Sequence edits in a minibinder against a Pyricularia C-type lectin domain-containing protein

Target sequence, possibly one domain of the protein: MEFSGFRTSGSGHVLIELRFVDLAYKIWLAVTTLAAGLARSQPHECYPSSDEHNCTLSLLADLQSYRQLIGLWDWECRRIGGVGTDGQWEPAAGQWSIGGRGLEHTIELVITHHGTPQRPNGGFWYGGAWHYLDQGWLYDCADADRRTVCTQVEFRCKEL

Starting binder, 83 residues: MGMAKKIMKEVLENTKEVISEFAPPEEAKEKEKQIDELLKQAEEAKSLSELIKIAKELKKINVFRIIGMLIQMFIDILKEANQ

The site centred on a largely hydrophobic helical stretch of the target, from Ile16 to Leu38, against which binder helices 1 and 4 lay. The binder also reached a target loop at Pro48 and Ser50, and a patch formed by target Gln135 and Trp137. Nothing was tested experimentally; all structures and changes in binding were model predictions. Edits always refer to the binder, and each step was made on, and compared with, the current lead, the best design up to that point.

Step 1. M3K and E21P replaced binder Met3, which lay against target Leu34 and Pro48, and binder Glu21, which formed a salt bridge with target Arg19. The modelled interaction became weaker, and the starting design was retained. The variant could not be placed reliably on the target. A charge in a nonpolar site and a proline within helix 1 were both plausible causes.

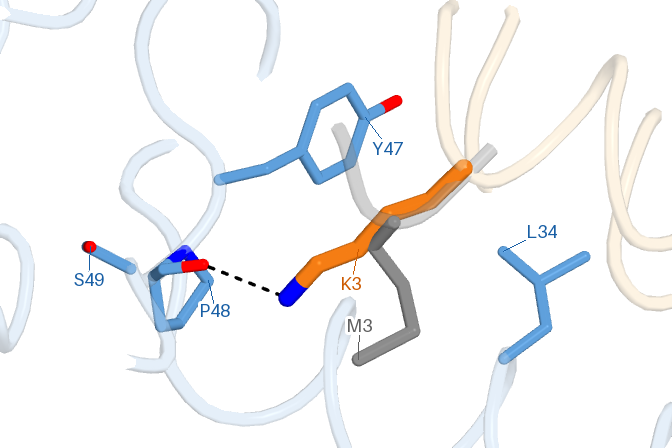
M3K beside target Leu34, Tyr47 and Pro48, with the old side chain gray, the new one orange and target residues blue. Each close-up shows one of several predicted models, with close polar atoms joined by dashes; a bond that most other predictions lack is treated as absent in the text.

Step 2. L48P and A81S changed binder Leu48 in helix 3, which touched target Trp137, and binder Ala81 in helix 4, which touched target Leu38. The pair strengthened the modelled interaction and was carried forward. The proline met target Tyr47, Trp137 and Tyr139, the serine added a hydrogen bond to target Tyr47, and binder Lys46 gained a backbone hydrogen bond with target Leu138. Proline rings often stack well on aromatic rings, which may have contributed.

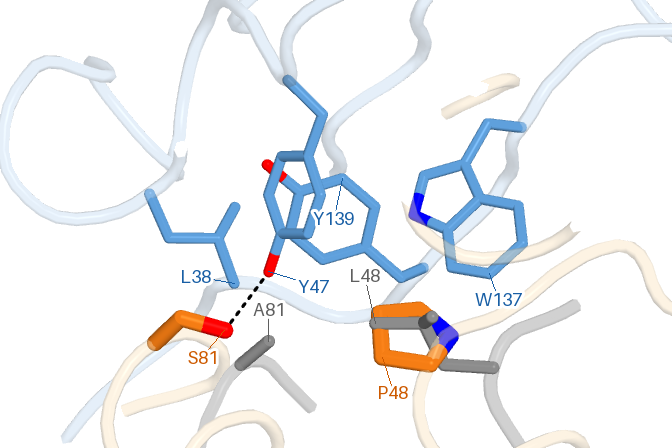
L48P and A81S with target Leu38, Tyr47, Trp137 and Tyr139.

Step 3. I7T, V18A and I66L were combined. Binder Ile7 had contacted target Ala30 and Leu34, binder Val18 target Phe20 and Leu23, and binder Ile66 target Phe20. A stronger modelled interaction made this the current lead. The threonine added target Val31, the alanine only grazed its neighbours, and the leucine lay against target Ala24. The helices may have settled more closely, but no single edit could be credited.

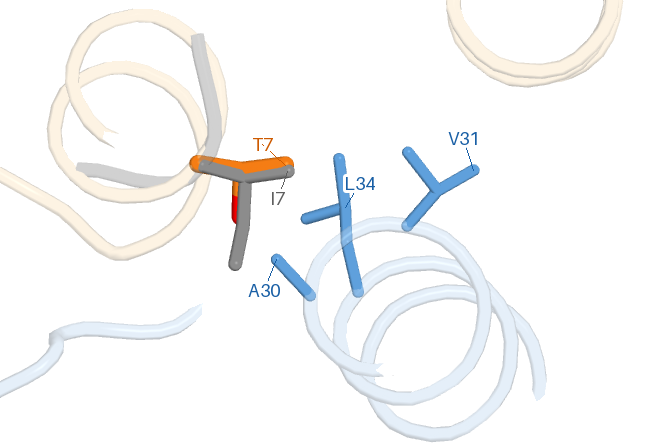
I7T with target Ala30, Val31 and Leu34.

Step 4. S81A removed the hydroxyl of binder Ser81, which by then touched target Pro43 and hydrogen-bonded to target Tyr47. The modelled interaction became much stronger, and the edit was kept. The alanine retained only the Pro43 contact, while binder Met1 gained target Gly136 and binder Ala4 gained target Leu34. The smaller side chain probably let the binder's N-terminus seat better. In hindsight, L48P was the likelier source of the gain in step 2.

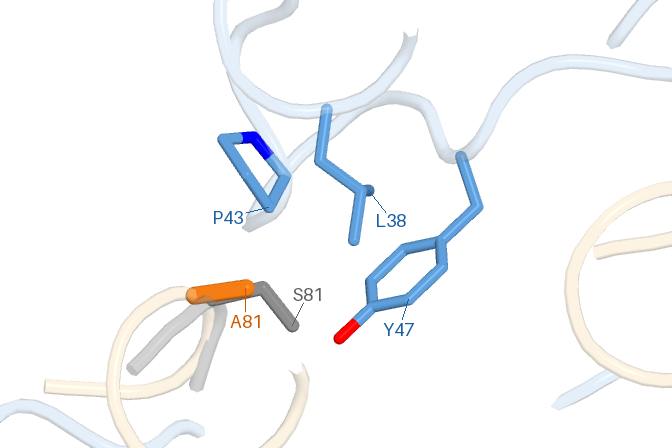
S81A with target Leu38, Pro43 and Tyr47.

Step 5. E10F and F74D altered binder Glu10, next to target Ala30, and binder Phe74, which covered target Val31 and Leu34. Both were discarded, as the modelled interaction was far weaker. The new phenylalanine also reached target Lys26, but the aspartate lost target Leu34. A carboxylate facing this hydrophobic surface was the likelier fault, although it was not tried alone.

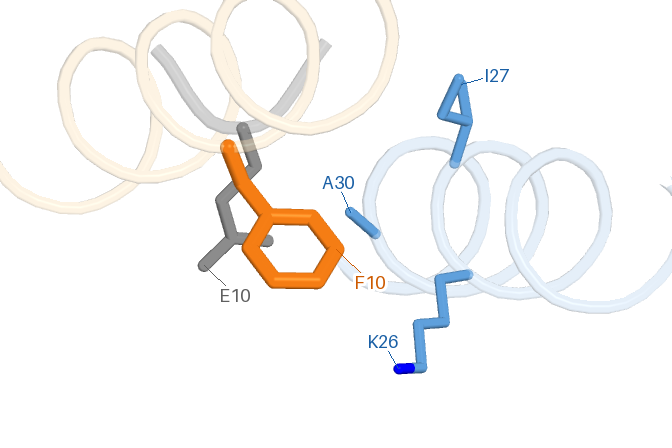
E10F with target Lys26, Ile27 and Ala30.

Step 6. P48I replaced the binder proline that sat among target Tyr47, Trp137 and Tyr139. This greatly weakened the modelled interaction, so proline stayed. Of the three aromatic residues, isoleucine touched only Tyr47. Hydrophobicity alone seemed insufficient, and the compact ring or its constraint on the backbone probably mattered.

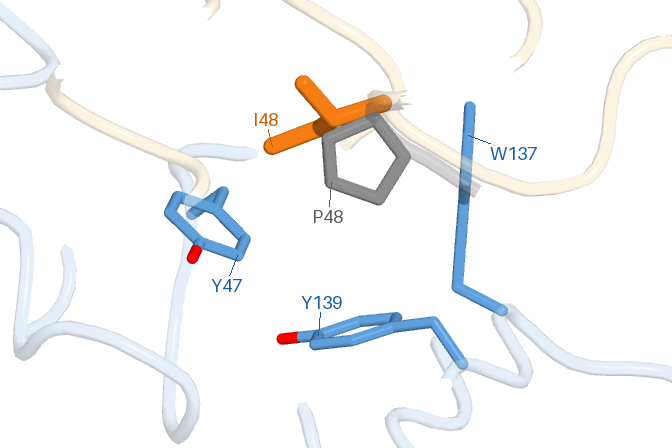
P48I with target Tyr47, Trp137 and Tyr139.

Step 7. M3L and N82Q changed binder Met3, against target Leu34 and Pro48, and binder Asn82, hydrogen-bonded to target Tyr47. The modelled interaction was essentially unchanged, and neither edit was adopted. Leucine preserved methionine's contacts, including a backbone hydrogen bond with target Pro48, whereas glutamine only brushed target Tyr47 and Ala142. Another aliphatic residue apparently served at position 3, and the asparagine's bond seemed dispensable.

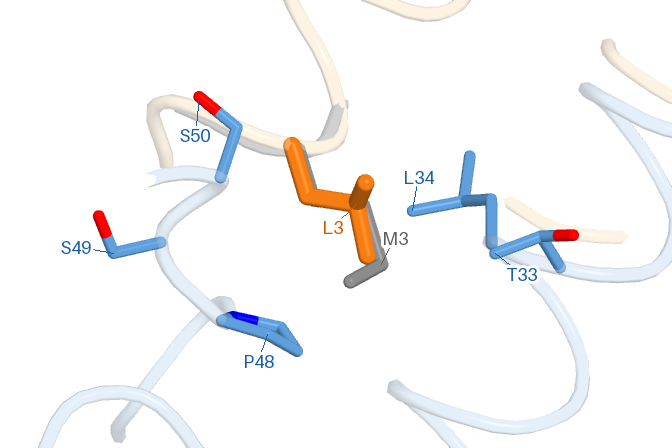
M3L with target Thr33, Leu34 and Pro48.

Step 8. K6E reversed the charge of binder Lys6, beside target Ser50, and A81F enlarged binder Ala81, beside target Pro43. The result was a much weaker modelled interaction, and the current lead stood. The glutamate scarcely reached Ser50, the phenylalanine lay on target Leu38 and Ala39, and binder Met1 lost target Gly136 and Glu154. Bulk at position 81 may have displaced the N-terminus, though either edit could have been responsible.

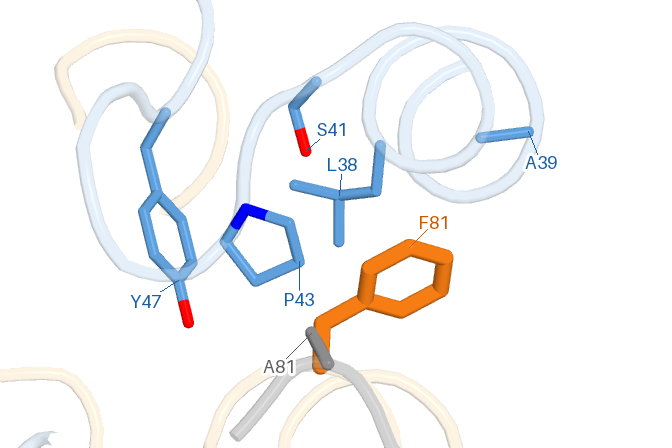
A81F with target Leu38, Ala39, Pro43 and Tyr47.

Step 9. M3N put a short amide where binder Met3 had rested on target Leu34 and Pro48. The modelled interaction weakened sharply, and the edit was dropped. Asparagine made only glancing contacts, and binder Met1 lost its backbone hydrogen bonds with target Tyr47 and Pro48. A nonpolar side chain here probably held the N-terminus against the target loop.

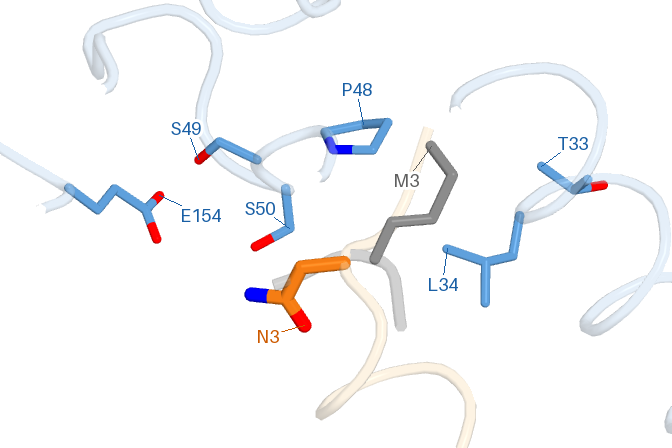
M3N with target Leu34, Pro48, Ser49 and Ser50.

Step 10. A4L, P48F and L70W each added bulk. Binder Ala4 had touched target Leu34, Tyr47 and Trp137, binder Pro48 the aromatic cluster, and binder Leu70 target Ala24, Ile27 and Trp28. With a far weaker modelled interaction, the variant was rejected. The phenylalanine still touched the whole cluster, but the leucine lost target Tyr47, the tryptophan lost target Ala24, and binder Met1 lost its backbone bonds to the loop. Crowding was a likely cause, although its source was unresolved.

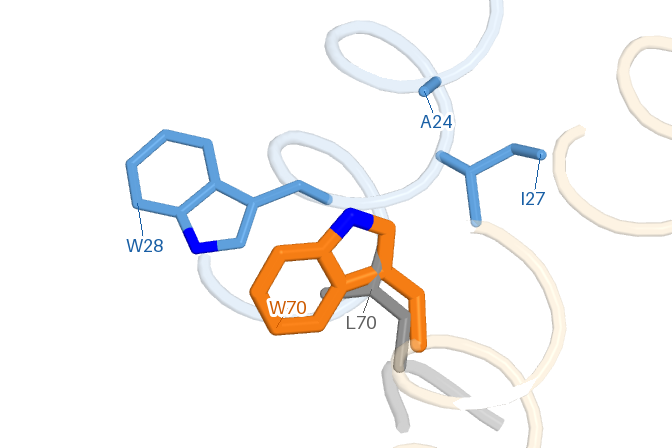
L70W with target Ala24, Ile27 and Trp28.

Step 11. A81T placed a branched, hydroxyl-bearing residue where binder Ala81 met target Pro43. The modelled interaction became much weaker, and alanine was retained. Threonine added a contact with target Leu38 and a hydrogen bond to target Tyr47, but binder Met1 and Ala4 lost the contacts gained in step 4. As with serine, a local hydrogen bond seemed to come at the expense of fit elsewhere.

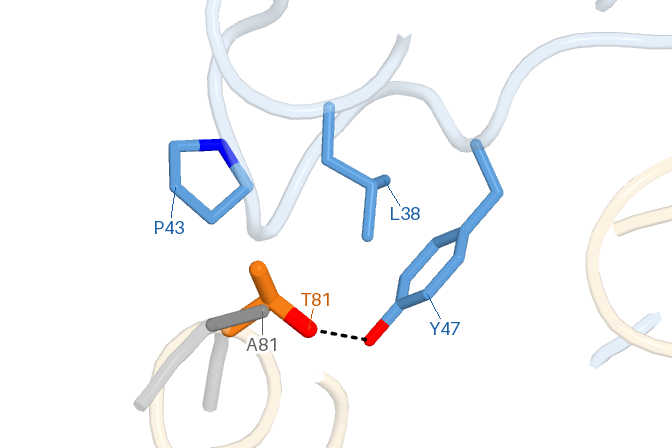
A81T with target Leu38, Pro43 and Tyr47.

Step 12. E21Q neutralised binder Glu21, a salt-bridge partner of target Arg19. It made little difference to the modelled interaction and was not kept. Glutamine hydrogen-bonded to the same arginine and made a backbone hydrogen bond to target Arg7. These bonds may have compensated for the lost charge pair.

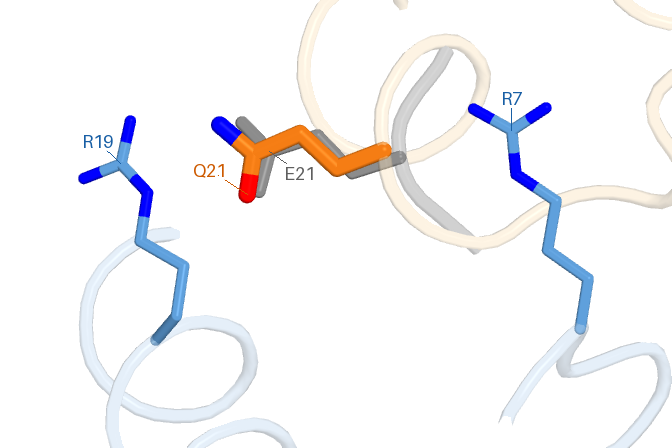
E21Q with target Arg7 and Arg19.

Step 13. K5R and E10D preserved the charges of binder Lys5, at the fringe of target Trp137, and binder Glu10, against target Ala30. The modelled interaction held about level, leaving the current lead in place. Both new residues only skimmed those partners, suggesting that neither side chain bore much of the interface.

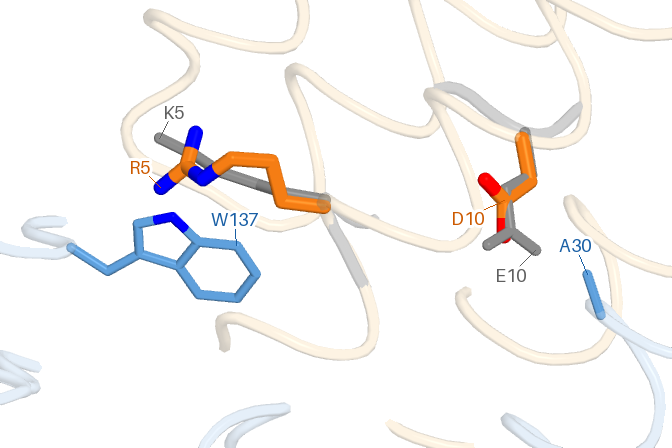
E10D and K5R with target Ala30 and Trp137.

Step 14. V11W, K46Y and P48W introduced three aromatic residues. Binder Val11 had touched target Ile27, binder Lys46 had hydrogen-bonded to the backbone of target Asp134, Gln135 and Leu138, and binder Pro48 had occupied the aromatic cluster. The modelled interaction was far weaker, and none was retained. No dependable bound arrangement emerged, so contacts could not explain the loss; the rings may simply have been too large.

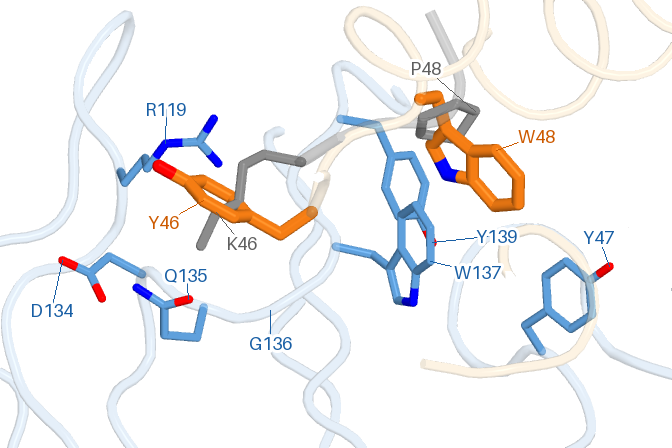
K46Y and P48W with target Tyr47, Asp134, Gln135, Trp137 and Tyr139.

Step 15. M3E and L66I replaced binder Met3, on target Leu34 and Pro48, and binder Leu66, by then on target Phe3, Phe20 and Ala24. A large weakening of the modelled interaction ruled the pair out. Glutamate kept methionine's contacts, isoleucine kept only target Phe20, and binder Met1 lost target Gly136 and Glu154. Charge in a nonpolar site, reduced packing at position 66, or both could have accounted for this.

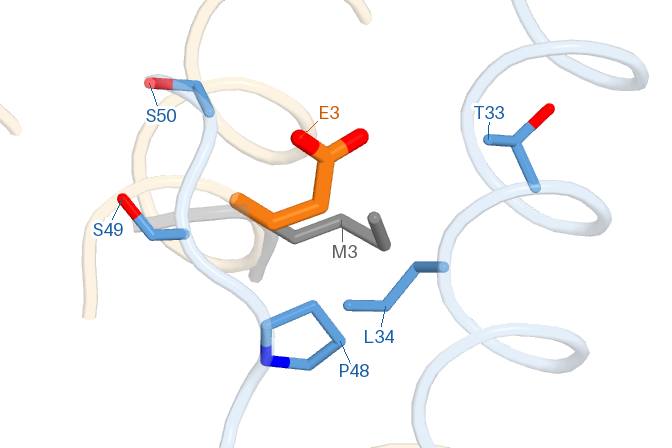
M3E with target Thr33, Leu34 and Pro48.

Step 16. L70N substituted a polar residue for binder Leu70, which lay on target Ala24, Ile27 and Trp28. The modelled interaction stayed about the same, and the current lead kept leucine. Asparagine still touched target Ile27 and Trp28 and hydrogen-bonded to the backbone of target Ala24, which binder Ile67 now also contacted. These additions probably offset the loss of nonpolar surface.

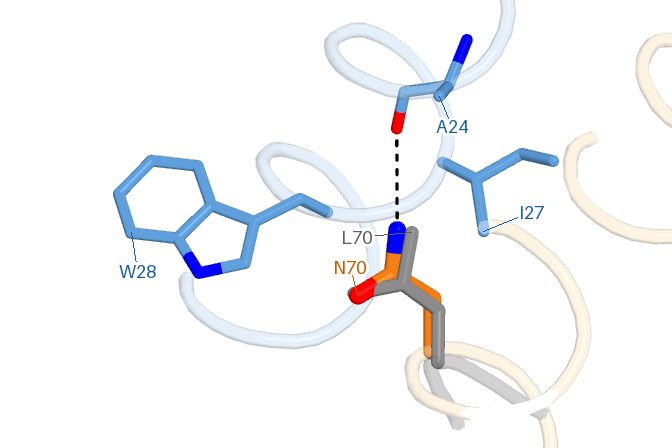
L70N with target Ala24, Ile27 and Trp28.

Step 17. T15N, P48I and N82W changed binder Thr15, marginally touching target Ile27, binder Pro48 in the aromatic cluster, and binder Asn82, bonded to target Tyr47. The modelled interaction came out much weaker, and the edits were set aside. The asparagine remained marginal, the tryptophan lay on target Tyr139, and the isoleucine lost that residue. Given step 6, P48I alone could have explained the outcome.

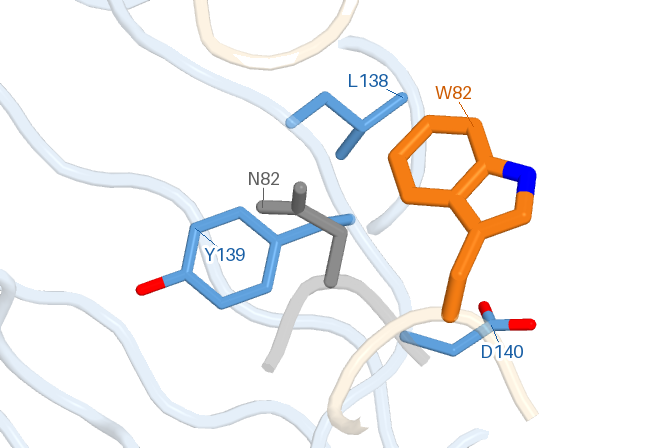
N82W with target Leu138, Tyr139 and Asp140, the old binder superposed on the new pose.

Step 18. K6F exchanged binder Lys6, beside target Ser50, for an aromatic residue. It left the modelled interaction far weaker and was not adopted. Phenylalanine still touched Ser50, but binder Met1 lost its backbone bond with target Pro48 and its contacts with target Gly136 and Glu154. The rigid ring, or the missing positive charge, may have unsettled the N-terminus.

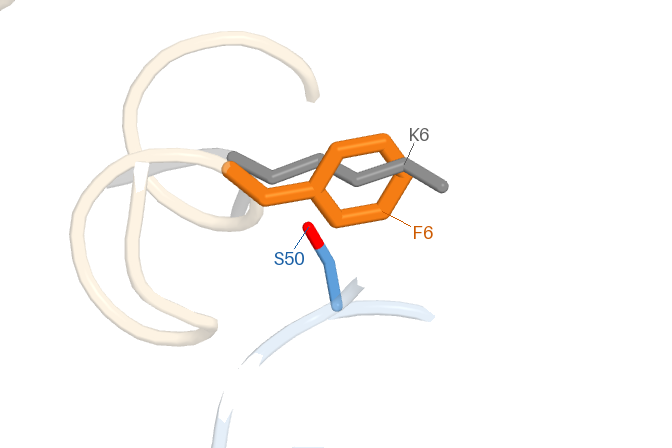
K6F with target Ser50.

The best design was that of step 4, which carried I7T, V18A, L48P and I66L and had a far stronger modelled interaction than the start.

Final sequence: MGMAKKTMKEVLENTKEAISEFAPPEEAKEKEKQIDELLKQAEEAKSPSELIKIAKELKKINVFRLIGMLIQMFIDILKEANQ

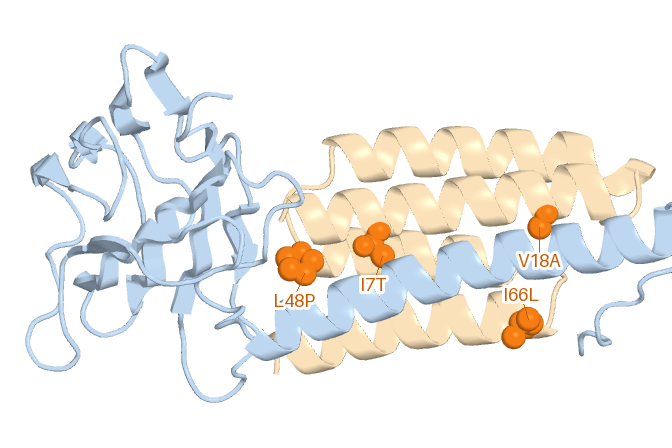
The final complex, with the target pale blue, the binder pale orange and side chains that differ from the start as orange spheres.

Overall, the predictions favoured a mostly nonpolar binder face along the target's helical stretch. Binder Phe22, Phe64, Leu66 and Ile67 surrounded target Phe20, while binder Thr7, Val11, Met73, Phe74 and Ile77 covered target Ile27 to Ala35, though none of these was varied alone. Binder position 70 accepted leucine or asparagine, and position 21 accepted glutamate or glutamine opposite target Arg19.

The clearest predicted preferences lay around the target's loop and aromatic cluster. Here the binder did best with proline at 48, alanine at 81, methionine or leucine at 3, and lysine at 6. The predictions disfavoured isoleucine at 48, serine or threonine at 81, asparagine at 3 and phenylalanine at 6. Combined edits also cautioned, less conclusively, against charge at 3 or 74, proline within helix 1, and added bulk at 4, 48 or 81. Many large predicted losses coincided with binder Met1 losing contacts, so a well-seated N-terminus appeared to matter more than an extra local contact or hydrogen bond.